Mutating a minibinder against a nematode DUF38 protein

The target, a DUF38 domain-containing protein from Caenorhabditis nigoni (possibly one domain of it): MTPPTLFHLAAKSLAQGIHKEKIPFDFKLDTKSSNAVVRELLELNTNNIKKLKTHKNQLSTLTELDLRKCQIDEEGVLNLKHFKLHSLEFGHLWLGTTTKFSK

The starting design, a 94-residue minibinder: MSEEEEYELLRRYFSGDEVVFVLQWLSNAAKKGLADYVVEVFRESSRSYSKDDIRRQIEEAKELIEIFRELGKSSKYISILEKIVEVLEKRLEQ

Here is the predicted structure of the unmutated complex.
């Protein structure tokens, strides 16, 4: 486990700014930064999964996504198709939205 | 110094892509007059870290300030980093 560096603080800080919607996030991140910022964004509030669509161009390099604590509906799943994910994790809350329920 | 030489120097301090992210975000904030807000979100985010982690992050920020000064970067980048160090140092007093 790597100790939290300035990079990790910066990623958490950008996620805070995106969460509060006060920073114009208009620059493209590399893969490492996208994965870190999104992880922090979802830790702040799982509803931030919806912001991935808003910032799909800036986060286009995203390859890892952990949705185990997120509730996600069919629209949320469709929004993920814009990413080339190499790692995608779901929890049992996800199962309730994808296989057993109609909207 | 060319931007390529600047980037390579910063990559030696950070793990490459981390350098690009830090530079991109600070440059973006400086261009948009958002320095105070960026400093505030660093302050808020620092509450998630232990004081030992904050001390380490301060050391890294001070090293980055030194690198920017050697590279002749604008005072806006240095000013933002100095304000971040200031709020992190205050976190240590809590």
């Amino acid at each position: 486990m790597t100790p939290p560096t300035l990079f990790h603080l910066a990623a958490k800080s950008l996620a805070q700014g995106i969460h509060k919607e006060k920073i114009p996030f208009d620059f493209k991140l590399d893969t490492k930064s996208s994965n870190a910022v999104v992880r922090e964004l979802l830790e702040l509030n799982t509803n931030n999964i919806k912001k991935l669509k808003t910032h799909k161009n800036q986060l286009s390099t995203l390859t890892e996504l952990d949705l185990r604590k997120c509730q996600i509906d069919e629209e949320g799943v469709l929004n993920l198709k814009h990413f080339k994910l190499h790692s995608l994790e779901f929890g049992h809350l996800w199962l309730g939205t994808t296989t057993k329920f109609s909207k | 110094m060319s931007e390529e030489e600047e980037y390579e120097l910063l990559r030696r301090y950070f793990s490459g892509d981390e350098v690009v992210f830090v530079l991109q975000w600070l440059s973006n904030a400086a261009k948009k007059g958002l320095a105070d807000y960026v400093v505030e979100v660093f302050r808020e985010s620092s509450r998630s870290y232990s004081k030992d982690d904050i001390r380490r992050q301060i050391e890294e920020a001070k090293e980055l300030i030194e690198i920017f000064r050697e590279l002749g970067k604008s005072s806006k980048y240095i000013s933002i980093l100095e304000k971040i160090v200031e709020v992190l140092e205050k976190r240590l007093e809590q």

The site spans the target's N-terminal loop, a helix running through L6 to Q16, a loop from K22 to D30, and a further helix bearing K32, S33 and V37. The binder meets it mainly with helices 2, 3 and 4. Structures and binding changes alike are computed, not measured in the lab. Each step mutates the best design so far, called the reference, and mutated positions always belong to the binder.

1. In helix 3, Y37 rests against target K22 and I23. What does Y37->D do? Prediction: Computed binding goes up, and this design becomes the reference. D37 only grazes target I23. An acid may suit the nearby target lysines better than a ring does, though no salt bridge appears at this step.

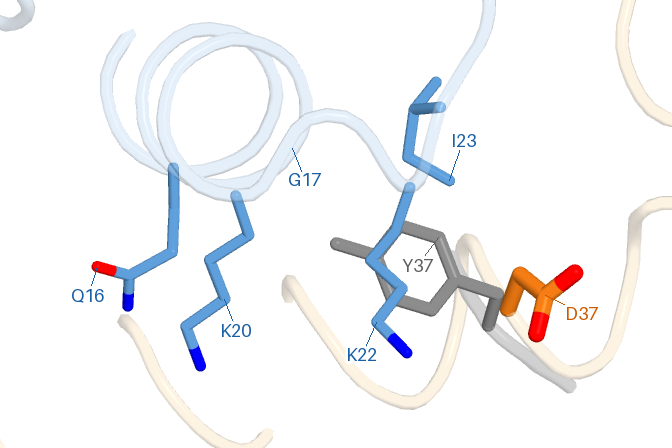
Y37->D near target K20, K22 and I23, with the old side chain gray, the new one orange and target residues blue. The close-ups each come from a single predicted structure, whose polar contacts are dashed; only those that persist from model to model count as bonds in the text.

2. Q57, in helix 4, hydrogen-bonds to the backbone of target P4 and T5 and packs against target T5 and L9. How does the shorter amide of Q57->N compare? Prediction: Predicted affinity is lower, so Q57 stays. N57 bonds to the backbone of target P4 and L6 but gives up the packing. Glutamine's extra carbon probably helps it lie along this surface.

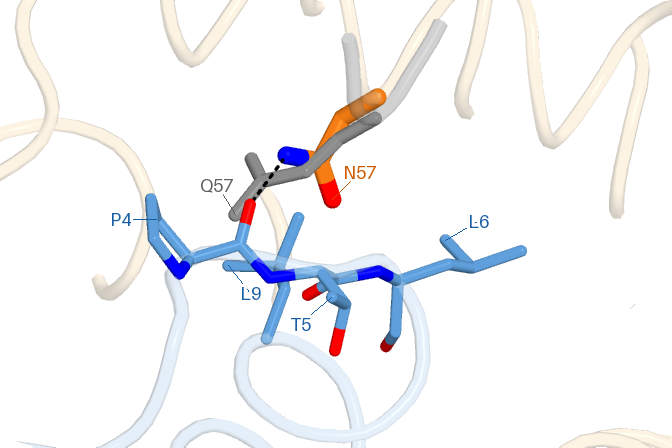
Q57->N beside target P4, T5, L6 and L9.

3. L34 and E44, in helix 3, respectively touch target P24 and form a salt bridge with target K20, while L88 in helix 5 meets target L9. What follows from L34->V, E44->R and L88->G together? Prediction: The variant is less likely to bind, by the model, and is dropped. V34 shifts to target I23, R44 puts a positive charge beside target K20, and G88 loses contact. Repulsion and lost packing are both plausible causes.

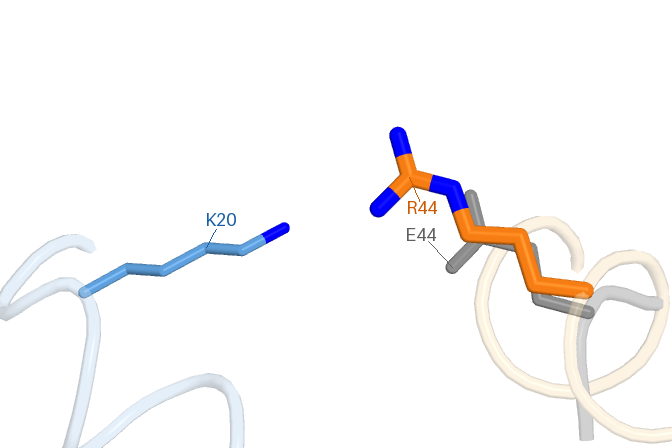
E44->R beside target K20, with the old binder laid onto the new pose.

4. S48, in helix 3, lies against target K12. What happens with the longer S48->Q? Prediction: Computed binding goes down, and S48 remains. Q48 adds a hydrogen bond to target K12, but binder Q57 loses its hold on target T5. The local gain may be outweighed by that loss.

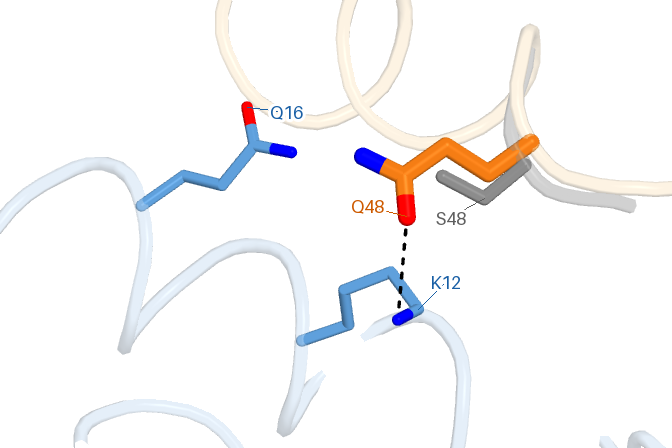
S48->Q near target K12 and Q16.

5. The binder's K32, in helix 2, forms a salt bridge with target D26. Does K32->R, with the same charge, change anything? Prediction: The reference keeps its lysine, since predicted affinity is lower with arginine. R32 makes the same salt bridge, so the contacts do not explain the drop.

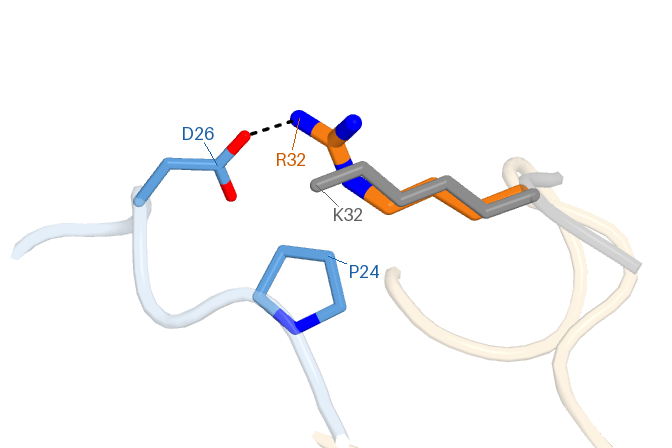
K32->R near target P24 and D26.

6. Y77, in helix 5, has no lasting contact with the target. What comes of Y77->E? Prediction: This design is more likely to bind, by the model, and is the new reference. E77 is also away from the target. Binder A61 now touches target L6, and Q57 loses its bond to the backbone of target P4. Any effect is presumably indirect, and its cause is unclear.

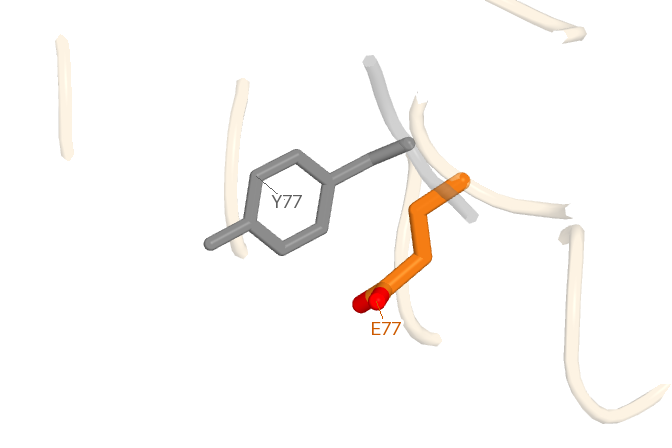
Y77->E, with no target residue close enough to be drawn.

7. Binder K32 pairs with target D26, while S46 in helix 3 and L64 in helix 4 just brush target L9 and L6, respectively. How do K32->Y, S46->G and L64->T fare together? Prediction: Computed binding goes down sharply, and none is kept. Y32 packs on target P24 and hydrogen-bonds to target D26, G46 loses contact, and T64 still brushes target L6. The salt bridge is gone and glycine may loosen its helix, but these effects cannot be separated.

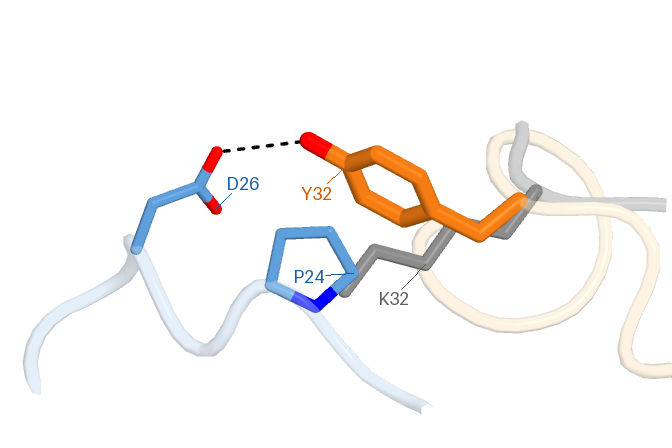
K32->Y near target P24 and D26, with the old binder laid onto the new pose.

8. Y49, in the loop after helix 3, packs against target P4, L9 and K12 and hydrogen-bonds to the backbone of target H8. What about Y49->M? Prediction: Predicted affinity is much lower, so Y49 stays. M49 finds no stable contact, and binder W25 slips off target L14, I23 and F27. A flexible chain apparently cannot replace the broad ring and its hydroxyl.

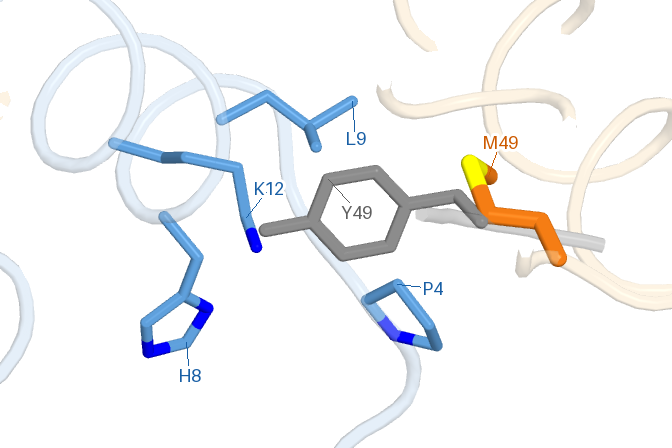
Y49->M beside target P4, H8, L9 and K12.

9. Binder K32 still has its salt bridge with target D26. What does K32->Y do alone? Prediction: The variant is far less likely to bind, by the model, and is set aside. No reliable pose emerges, so there are no new contacts to read. In this reference, with its present neighbors, lysine seems hard to replace.

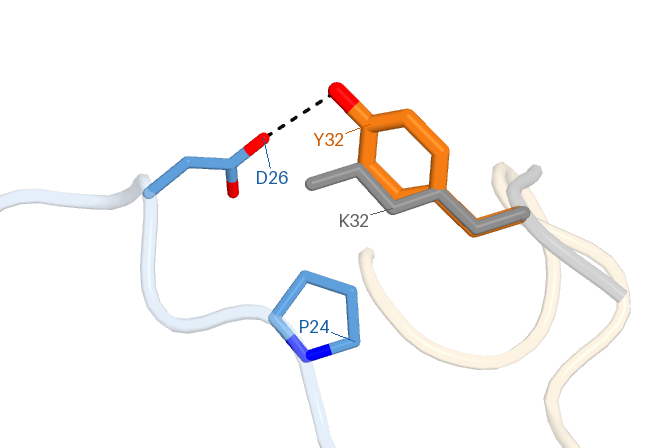
K32->Y near target P24 and D26.

10. E44, in helix 3, pairs with target K20. What is the effect of reversing its charge through E44->K? Prediction: Computed binding falls steeply, and E44 is retained. The model cannot place the binder with confidence. Repulsion from target K20 is the likely reason, and would also fit the arginine in step 3.

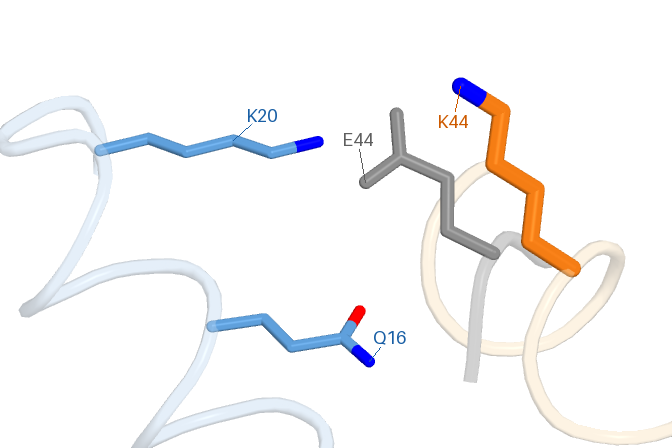
E44->K near target Q16 and K20.

11. In helix 2, V19 makes no regular target contact, while N28 hydrogen-bonds to target D26 and touches target F27. Q57 lies along target T5, L6 and L9. What do V19->I, N28->L and Q57->N do together? Prediction: Predicted affinity is far lower, and the reference stands. I19 stays out of contact, and N57 misses target L9. L28 keeps target F27 but cannot bond to target D26, which also loses its salt bridge with binder K32. Stripping that acid of partners may add to the cost of Q57->N seen in step 2.

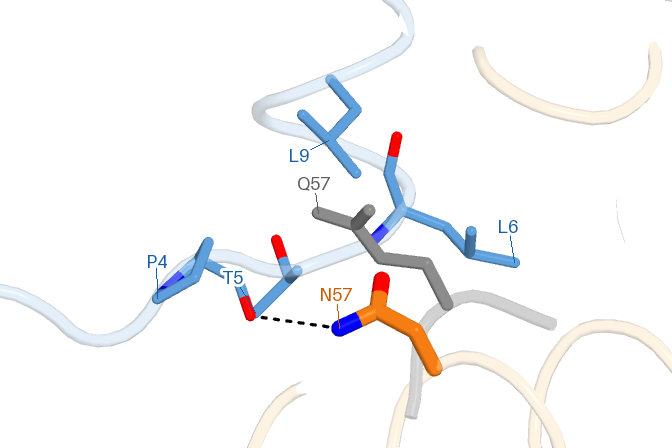
Q57->N beside target P4, T5, L6 and L9.

12. D37, in helix 3, lightly touches target K22 and I23. Does the extra reach of D37->E matter? Prediction: Computed binding is about the same, so D37 stays. E37 touches the same residues just as lightly, suggesting that either acid serves here.

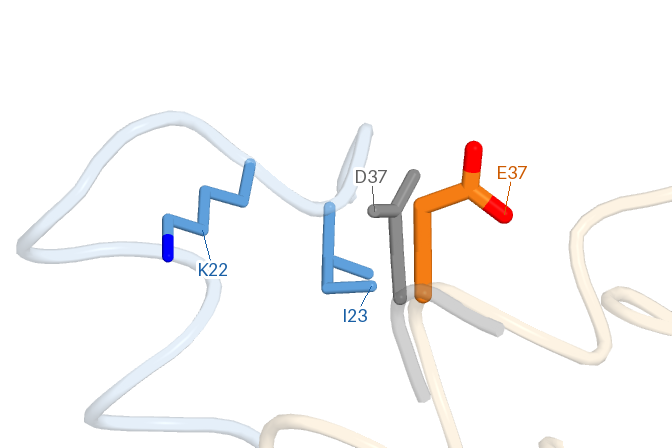
D37->E beside target K22 and I23.

13. E18, in helix 2, packs on target F7 and K32 and forms a salt bridge with that lysine. What results from E18->L? Prediction: Predicted affinity hardly moves, and the reference keeps E18. L18 packs on target L6 and F7, while binder D17 takes over the bridge to target K32. The new packing and the substitute acid probably offset the loss.

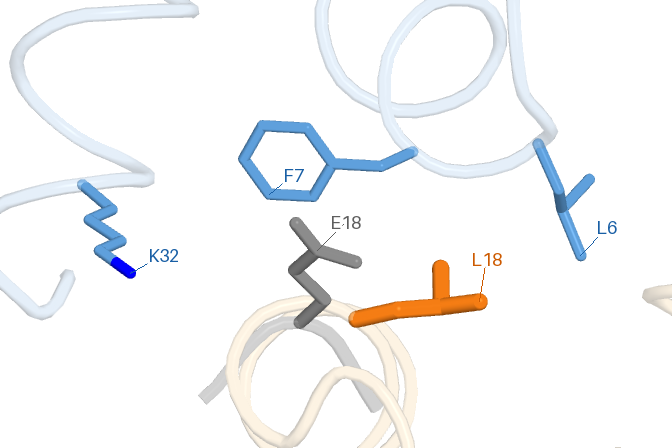
E18->L near target L6, F7 and K32.

14. Along helix 2, D17 sits against the like-charged target D30, W25 covers target A10, S13, L14, I23 and F27, and binder K32 pairs with target D26. What happens with D17->E, W25->V and K32->Y? Prediction: The design is more likely to bind, by the model, and all three enter the reference. E17 scarcely touches target D30, V25 touches only target L14, and Y32 packs on target P24 while hydrogen-bonding to target D26. Binder F14, F21 and N28 gain contacts with target L6, V37 and I23, respectively. Less repulsion and less bulk may let the helix settle differently. K32->Y alone was very costly in step 9, so context matters, but no single mutation can take the credit.

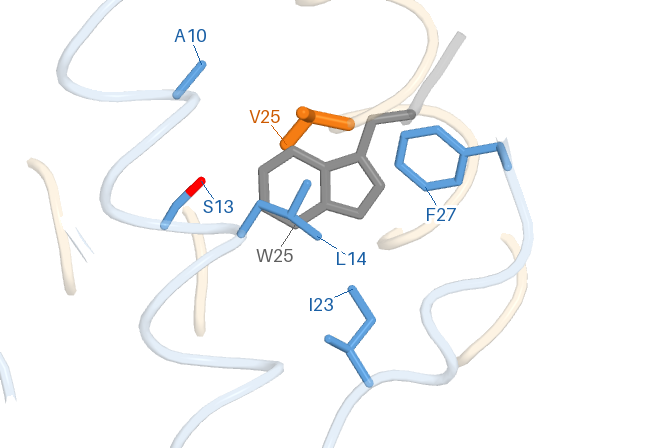
W25->V among target A10, S13, L14, I23 and F27.

15. L34, in helix 3, now packs against target K22 and I23. How does the larger L34->F fare? Prediction: Computed binding is essentially unchanged, and L34 remains. F34 additionally reaches target Q16 and G17, but binder N28 and Y32 lose their hydrogen bonds to the target's P24 to D26 stretch. The gain and loss may cancel.

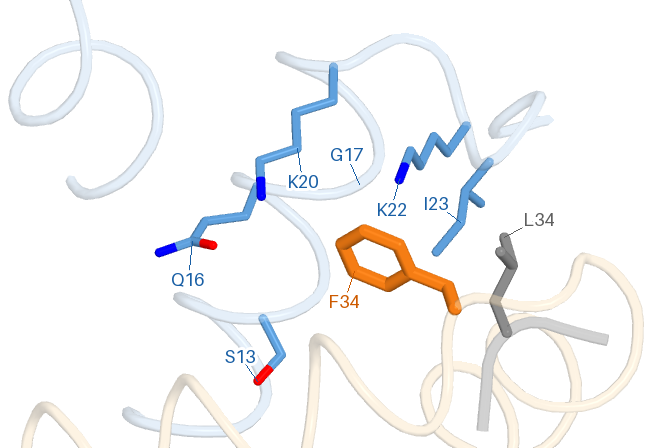
L34->F near target Q16, G17, K22 and I23.

16. F21, in helix 2, nestles among target F7, A10, A11, L29, S33 and V37. V41 in helix 3 touches target K12 and S13, and D53 in helix 4 touches target P4. What comes of F21->W, V41->H and D53->M? Prediction: The variant is much less likely to bind, by the model, and is discarded. It has no trustworthy pose. Tryptophan may overfill the pocket, though either other mutation could be responsible.

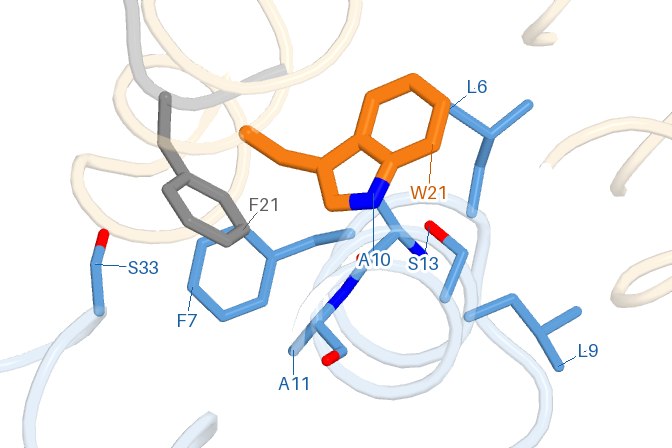
F21->W near target F7, A10, A11 and S33, with the variant laid onto the earlier design's pose.

17. F21 occupies that same largely nonpolar target pocket. What does F21->Q do by itself? Prediction: Predicted affinity is much lower, so F21 stays. The binder's placement is again uncertain. A polar amide probably cannot replace the ring's hydrophobic packing.

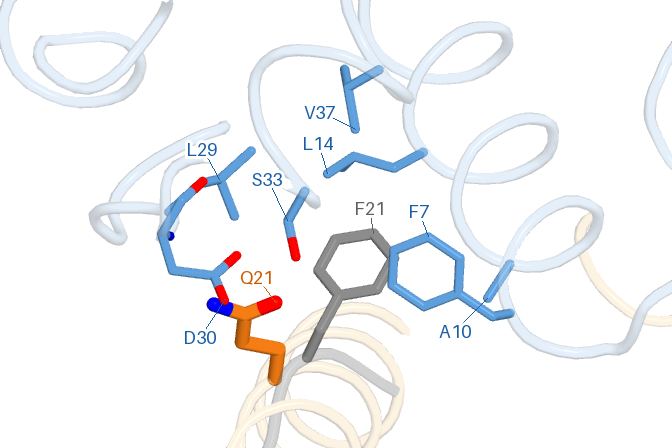
F21->Q near target F7, A10, L29 and V37, with the variant laid onto the earlier design's pose.

The best design overall comes from step 14 and carries D17->E, W25->V, K32->Y, Y37->D and Y77->E. It is far more likely to bind than the starting design, by the model, and its interface is predicted with confidence.

Its sequence: MSEEEEYELLRRYFSGEEVVFVLQVLSNAAKYGLADDVVEVFRESSRSYSKDDIRRQIEEAKELIEIFRELGKSSKEISILEKIVEVLEKRLEQ

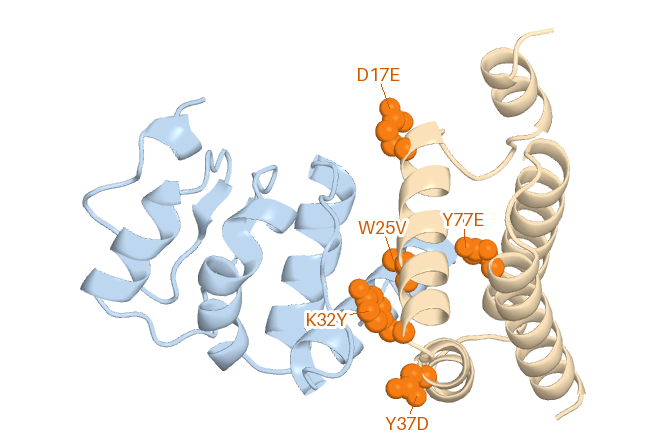
The final complex, with the target pale blue, the binder pale orange and side chains that differ from the start as orange spheres.

So what does this target want? The predictions favor two aromatic anchors on the binder: phenylalanine at 21, in the pocket lined by target F7, A10, L29 and V37, and tyrosine at 49, against target P4 and L9. They also favor glutamine over asparagine at 57, along the target's N-terminal stretch, and serine over glutamine at 48.

Around the target's lysines, they favor acids at binder positions 44 and 37, with D37 forming a salt bridge to target K22 in the final model. Target D26 appears to want polar partners, finally supplied by binder N28, K31 and Y32. Tyrosine at 32 is favored only in the company of E17 and V25, and glutamate at 77 helps for no evident reason. Position 18 tolerates leucine, and 34 tolerates phenylalanine.

The predictions argue against a positive charge at 44, a polar amide at 21 and methionine at 49. They also warn against judging a mutation by its added contacts, since those can come with losses elsewhere.